# Nanobody mutations at a helical site on a Chitinophaga DUF4303 protein

A surface that mixes charged and aromatic side chains poses a double problem: a binder must cover nonpolar groups without stranding charges away from water or a partner. The largely helical site on this Chitinophaga DUF4303 domain-containing protein is such a surface. All structures and binding changes described here are computed, and none is confirmed by measurement.

Target sequence: MFDEHSQHLRKFLIAINYKGQAYFTVHGMDFTVTDVNINSSKVLLTGQDKWCFFRTKTELAAYIAQADHLWDADNMKEWAKGLDELSKVNAEIDLDFMLTAKDDIDDYYELYNTITFVEDFAEQIDDETMYALTLGSSTVREFFDAAADYFLWKDGDKEMLAIRGPRLLLAINNIYKELEKWIEV

Starting nanobody: EVQLVESGGGVVQPGRSLRLSCAASGFRLSYYEMHWVRQAPGKGLEWIGNIYRTGRTSYNPSLKSLVTISRDDSTNTLYLQMNSLRAEDTAIYYCARVERFFSDLFRGEILFSWGKGTLVTVSS

Co-folded model of the target and the binder:
């Protein structure tokens, strides 16, 4: 269960493990168009569309307070005012897990979570290379179908995931390597 | 901006067929798992079926022989074909997008972004 402030503003404090170091960022929904019930999930970018992470919650809050290019800026800055070093992390994402995951059902569950996060970034920046490696990759798309069946809907065939999982593992290093070009710490 | 707009509803006679549309803007349908659901008057939501990112479909077993979901990626439009309509098919029909990030962050809570719905009335 998330704190009331994060729930209301749909902005969530994320702890990131990247290259063996702990960082913080925000993920959330863009309420810029509030008269429809559909919101975009977005990540925090620099003005040059780099995915930015911060060593402390205070540095994250300071960045948000000063930035002039934010999606959902008023809500984002409101959310950041309540952010301090005692704030609870709403989720933890281990990007390095992309390099260490094994052919195992529990690892595919964590990969599913990690890749969904990466795909929100990829969709937001609309880059041809990131698209081809993720949203447009038949390997990734087939993995997502199998994973959704098995983990979300409880209606899937474990054998399909046993086929699609290893194919993703062969591709995952290339996704991580491309992602490194976009991350700014 | 991200929008889902359902259309094609109306009054139809029992036994007829009807195709509903869901026009998506601000995102590509093929990037998301999409669902059709309906709500009959005074009832809860009933799941009709879904289309996966690859285009594969799955259906509510009680409706499987009567409905077909399809997607046209070139027009970014989702369709629901309904056949042999019955009075109990009277409902508001919604298309829904499964949100990628939110569902797993909340420990099994699946979130959808919904259209406004289109009313189908099956009446003599």
């Amino acid at each position: 269960m998330f704190d009331e402030h994060s729930q209301h503003l749909r902005k969530f404090l994320i702890a990131i493990n990247y290259k063996g170091q702990a960082y913080f960022t925000v993920h959330g929904m863009d309420f810029t168009v509030t008269d429809v019930n559909i919101n975009s999930s977005k990540v925090l970018l620099t003005g040059q569309d780099k995915w930015c992470f911060f060593r402390t919650k205070t540095e994250l809050a300071a960045y948000i307070a000063q930035a002039d290019h934010l999606w959902d800026a008023d809500n984002m800055k409101e959310w950041a005012k309540g952010l301090d070093e005692l704030s609870k992390v709403n989720a933890e994402i281990d990007l390095d897990f992309m390099l260490t995951a094994k052919d195992d059902i529990d690892d595919y569950y964590e990969l599913y979570n990690t890749i969904t996060f990466v795909e929100d970034f990829a969709e937001q920046i609309d880059d041809e290379t990131m698209y081809a490696l993720t949203l447009g990759s038949s390997t990734v798309r087939e993995f997502f179908d199998a994973a959704a069946d098995y983990f979300l809907w409880k209606d899937g065939d474990k054998e399909m995931l046993a086929i699609r999982g290893p194919r993703l593992l062969l591709a995952i290093n290339n996704i991580y390597k491309e992602l490194e070009k976009w991350i700014e710490v | 901006e991200v929008q889902l707009v359902e259309s094609g509803g109306g009054v139809v006679q029992p036994g007829r067929s009807l195709r509903l549309s869901c026009a998506a803007s601000g995102f590509r349908l093929s990037y998301y798992e999409m669902h059709w659901v309906r709500q009959a008057p005074g009832k809860g939501l009933e799941w009709i079926g879904n289309i996966y990112r690859t285009g594969r479909t799955s259906y509510n077993p009680s409706l499987k022989s009567l409905v077909t979901i399809s997607r046209d990626d070139s027009t970014n439009t989702l369709y629901l074909q309904m056949n042999s309509l019955r009075a109990e098919d009277t409902a508001i029909y919604y298309c829904a997008r499964v949100e990628r990030f939110f569902s797993d962050l909340f420990r099994g809570e699946i979130l959808f972004s919904w259209g406004k719905g289109t009313l189908v009335t099956v009446s003599s």

Numbering runs sequentially along each chain, not by an antibody scheme. Mutations are always in the binder, and each mutant derives from the best design so far, called the working design.

## CDR contacts with the target helices

In the starting design, Tyr52 hydrogen-bonds to target Asp149, Phe101 and Ser113 touch target His27 and Ile38 respectively, and Phe102 lacks a stable partner. Introducing Y52K+F101I+F102N+S113M improves predicted binding, and this mutant becomes the working design. Lys52 forms a salt bridge with target Asp149, and Asn102 lies against target Asn113 and Phe117. Charge pairing plausibly helps, although no mutation is isolated.

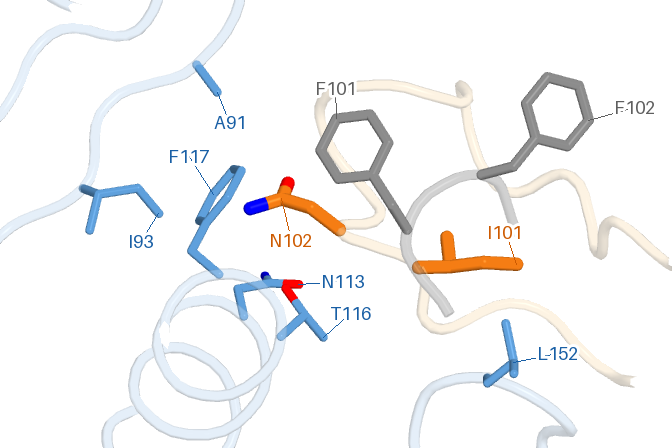
F102N and F101I near target Asn113, Thr116 and Phe117, with the old binder overlaid on the new pose (old side chains gray, new orange, target blue). Here and below, any dashes link polar atoms that lie close in one sampled model; the text follows the consensus of the predictions, so the two can differ.

Y32H+R53H+E99H replaces Tyr32, hydrogen-bonded to target Glu123; Arg53, paired with target Glu119; and Glu99, beside target Asn39. The mutant's predicted affinity comes out far behind the working design's. No reliable pose emerges, but histidine, mostly uncharged, is probably a poor substitute for arginine opposite a carboxylate.

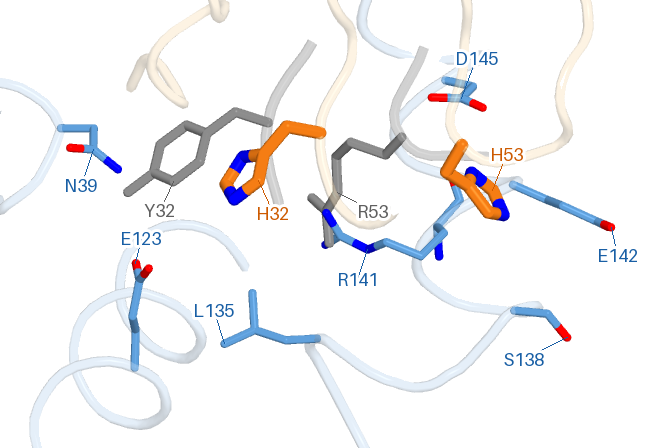
R53H and Y32H with target Glu123, Arg141 and Asp145.

His35 touches target Trp153, Arg100 pairs with target Asp120 and Glu123, Ser103 hydrogen-bonds to target Tyr109, and Leu105 meets target Phe12. With H35W+R100Q+S103Y+L105T, modelled binding drops sharply. The binder cannot be placed with confidence, and removal of two salt bridges is one possible cause.

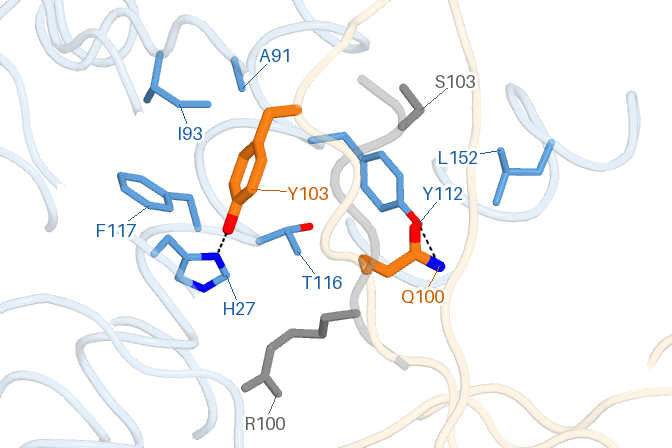
R100Q and S103Y with target Tyr112, Thr116 and Phe117.

E99N+S103L+D104E+R107L changes Glu99 beside target Asn39, Ser103 and the loosely engaged Asp104 near target Tyr109, and the unpartnered Arg107. The result is predicted to be a tighter binder and becomes the working design. Leu103 keeps a backbone hydrogen bond to target Asn113 while nestling among target Tyr109, Tyr112 and Phe151, and Glu104 takes over the hydrogen bond to that Tyr109. Leucine probably suits this aromatic cluster better than serine does.

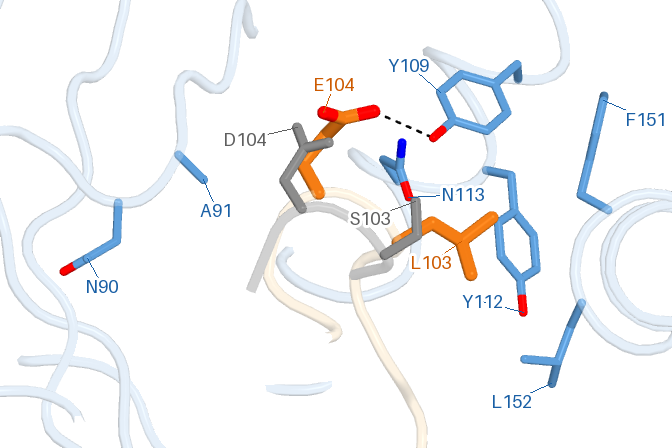
S103L and D104E with target Tyr109, Tyr112 and Phe151.

Phe27 and Leu107 only graze the target, whereas Arg97 hydrogen-bonds to the backbone of target Asn39 and Arg100 holds two salt bridges. The binder bearing F27A+R97N+R100S+L107F is predicted to engage far less tightly than the working design. Its pose is uncertain, but the lost arginines are the likeliest explanation.

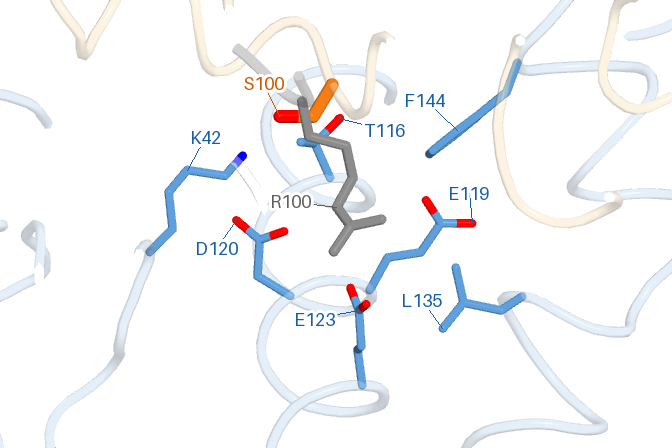
R100S with target Glu119, Asp120 and Glu123.

Tyr31 rests on target Glu123, Tyr131 and Leu135, Tyr32 bonds to the same glutamate, and Lys52 pairs with target Asp149. Carrying Y31R+Y32I+K52E, the binder is expected to bind far worse. No dependable structure results, although Glu52 would plausibly repel target Asp145 and Asp149.

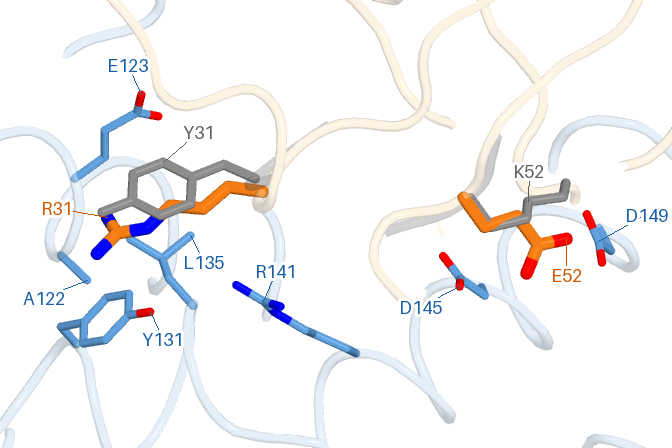
Y31R and K52E, overlaid on the earlier design's pose, with target Tyr131, Asp145 and Asp149.

## Around target Asn113 and Asp120

T54S+I101F+N102F+E104A alters Thr54 on target Arg141, Glu142 and Asp145, the lightly engaged Ile101, and Asn102 and Glu104, which hydrogen-bond to the target's Asn113 backbone and Tyr109 respectively. Introducing it brings a decline in predicted binding. Phe101 reaches target Tyr112 and Leu152, and Phe102 reaches target His27 and Ile93. This packing apparently fails to repay the two hydrogen bonds given up.

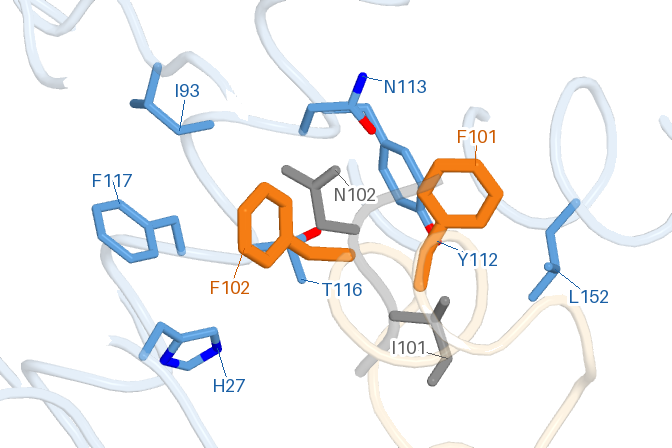
N102F and I101F with target His27, Ile93, Tyr112 and Leu152.

Ser58 has no steady partner, while Asn99, Asn102 and Met113 contact target Asn39, Asn113 and Ile38 respectively. The computed affinity of S58N+N99D+N102F+M113S falls behind the working design's. Asp99 gains a hydrogen bond to target Asn39, but Phe102 again forfeits one, and binder Leu103 leaves target Phe151. Either loss may contribute.

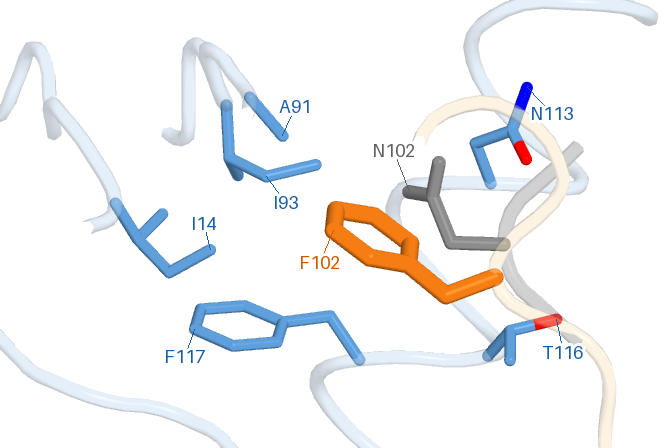
N102F with target Ala91, Ile93 and Asn113.

N99E+R100D+L103T+L107I replaces Asn99 beside target Asn39, the doubly paired Arg100, Leu103 in the aromatic cluster, and Leu107 near target Phe2. Binding falls steeply in the model, and the pose is unresolved. Aspartate facing target Asp120 and Glu123 would likely turn attraction into repulsion, and threonine offers the rings less nonpolar surface.

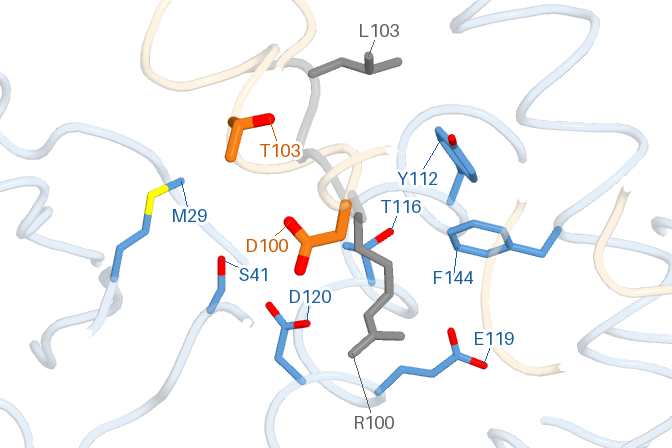
R100D and L103T with target Tyr112, Glu119 and Asp120.

Y31F+T54S+N102F+L111Q concerns Tyr31 on target Tyr131, Thr54 on target Arg141 and Glu142, Asn102 on target Asn113, and Leu111 on target Leu152 and Trp153. The mutant is predicted to be a looser binder than the working design. Phe31 preserves its packing, but Ser54 and Gln111 lose theirs. Phe102 again lacks asparagine's hydrogen bond, which suggests a recurring cost without proving one.

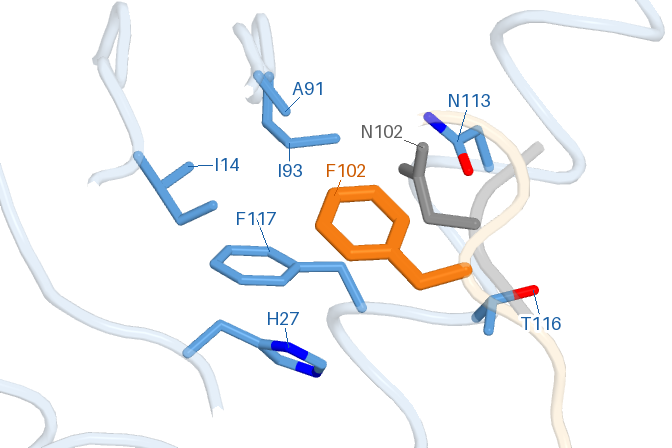
N102F with target His27, Ala91, Ile93 and Asn113.

Thr54 and Asn102 hydrogen-bond to target Asp145 and Asn113, Arg100 bridges two carboxylates, and Met113 touches target Ile38. The binder bearing T54R+R100K+N102Y+M113V is modelled as engaging less tightly. Arg54 pairs with target Glu142 and Lys100 with target Glu119 and Asp120, but the pose shifts and binder Tyr31 loses its packing. New salt bridges seemingly do not offset that displacement.

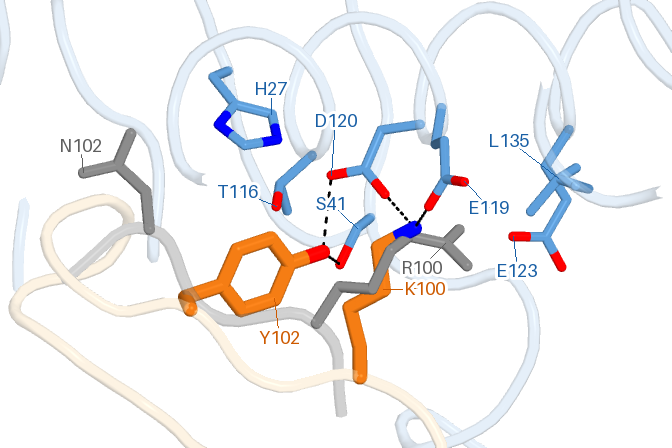
R100K and N102Y with target Ser41, Glu119 and Asp120.

Asn102 bonds to the target backbone, and Leu111 and Phe112 both touch target Trp153. Carrying N102Y+L111M+F112M, the binder is predicted to bind about as well as the working design, which is retained. Met112 disengages, while Tyr102 hydrogen-bonds to target His27 and Asp120. Its hydroxyl may supply polar contacts that phenylalanine cannot.

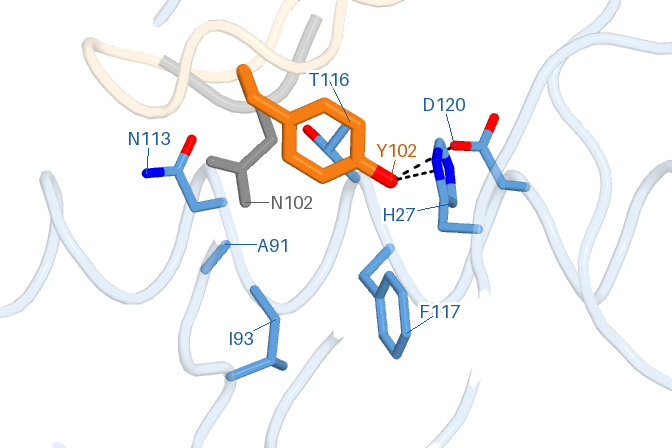
N102Y with target His27, Phe117 and Asp120.

## Target Glu119 and the aromatic patches

K52R+R53N+N99P+L111R replaces Lys52 and Arg53, paired with target Asp149 and Glu119, along with Asn99 on target Asn39 and Leu111 on target Trp153. Introducing it produces a large decline in predicted binding. Without a trustworthy pose, loss of the Arg53 salt bridge is only a candidate cause.

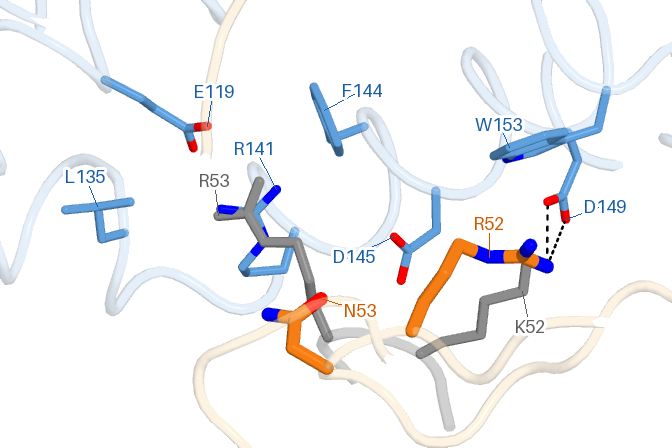
R53N and K52R with target Glu119, Asp145 and Asp149.

Phe27 brushes target Glu123, Arg53 pairs with target Glu119, Asn99 meets target Asn39, and Leu103 occupies the aromatic cluster. The predicted affinity of F27A+R53Q+N99L+L103F trails far behind the working design's. The geometry is uncertain, but glutamine lacks arginine's charge, and phenylalanine may crowd the cluster.

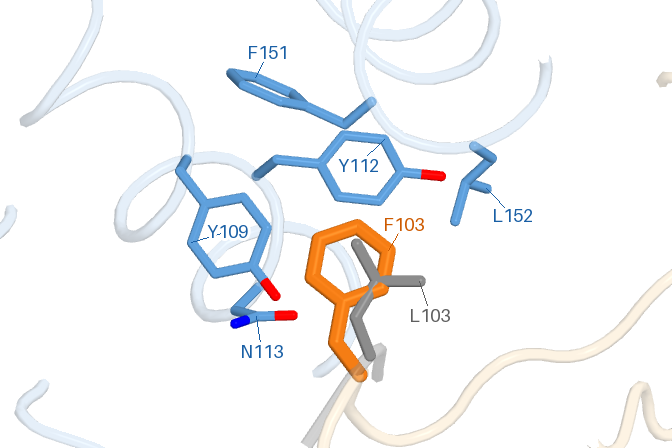
L103F with target Tyr109, Tyr112 and Phe151.

R53L+L103K+L105W+F112I again alters the paired Arg53 and packed Leu103, plus Leu105 among target Phe12, Ile14 and Phe117, and Phe112 on target Trp153. Modelled binding drops. Leu53 still touches target Phe144 but forms no salt bridge, and the other three new residues make no stable contact. Lysine is probably too polar for its patch, and tryptophan too large.

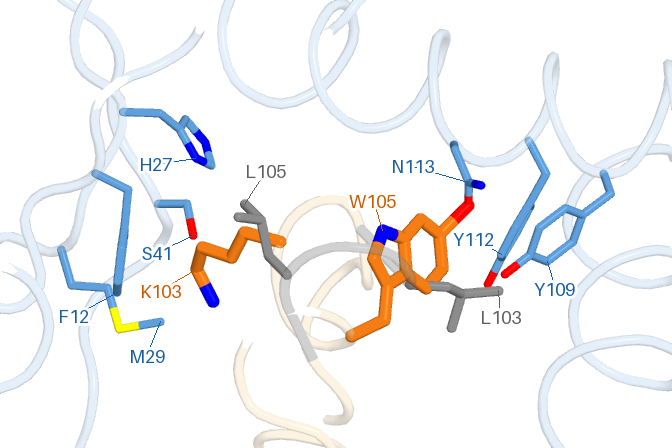
L105W and L103K with target Phe12, Tyr109 and Tyr112.

## Between target Asn39 and Trp153

Arg97 and Asn99 contact target Asn39, while Leu111 rests on target Leu152 and Trp153. The binder bearing R97H+N99H+L111V is predicted to engage far less tightly. His97 only grazes target Ile38, His99 leans on it, and Val111 disengages. Loss of Arg97's hydrogen bond to the target backbone is a plausible cause.

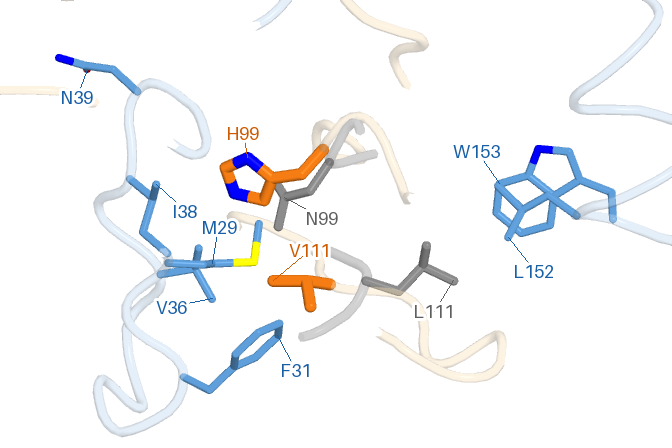
N99H and L111V with target Ile38, Asn39 and Trp153.

Asn99 and Leu111 have those same partners, and Phe106 has no steady one. Carrying N99D+F106L+L111P, the binder is predicted to bind better and becomes the working design. The new side chains touch the target only lightly, so their contacts do not explain the gain. Binder Ile110, however, returns to target Leu152 and Trp153, perhaps because proline reshapes the loop.

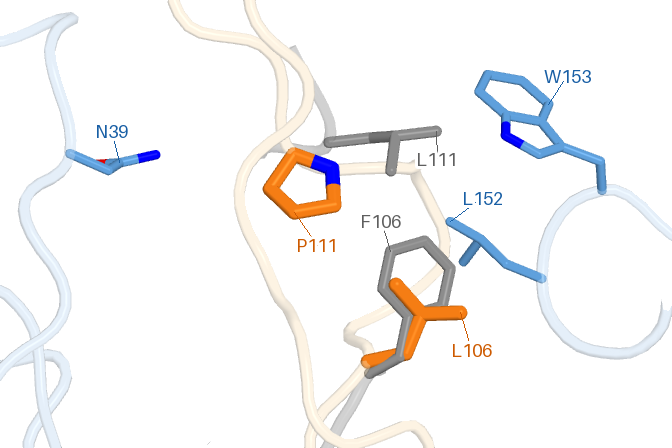
F106L and L111P with target Asn39, Leu152 and Trp153.

## The whole interface

The best design overall is Y52K+E99D+F101I+F102N+S103L+D104E+F106L+R107L+L111P+S113M, predicted to bind far better than the start, with a confidently modelled interface.

Final nanobody: EVQLVESGGGVVQPGRSLRLSCAASGFRLSYYEMHWVRQAPGKGLEWIGNIKRTGRTSYNPSLKSLVTISRDDSTNTLYLQMNSLRAEDTAIYYCARVDRINLELLLGEIPFMWGKGTLVTVSS

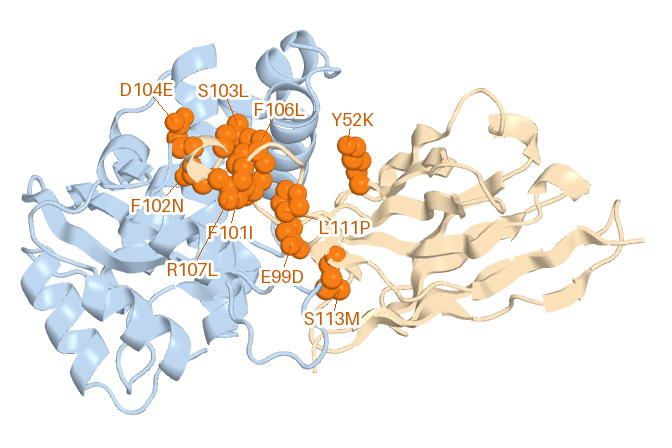
The final complex, with the target pale blue, the binder pale orange and side chains that differ from the start as orange spheres.

The predictions favor positive side chains opposite the target's carboxylates: binder Lys52 at Asp149, binder Arg53 at Glu119, and binder Arg100 at Asp120 and Glu123. They favor medium-sized aliphatic groups on the nonpolar patches, with binder Leu103 among target Tyr109, Tyr112 and Phe151, binder Leu105 against target Phe12 and Phe117, and binder Ile110 on target Trp153. Binder Tyr31, Tyr32 and Arg97 add packing and hydrogen bonds, and binder position 102 appears to prefer a side chain with a polar group.

In the binder, the predictions disfavor replacing Arg53, Arg97 or Arg100, as well as an acid at 52, phenylalanine at 102, a charge or ring at 103, and tryptophan at 105. Because every mutant combines several mutations, each of these preferences remains an inference.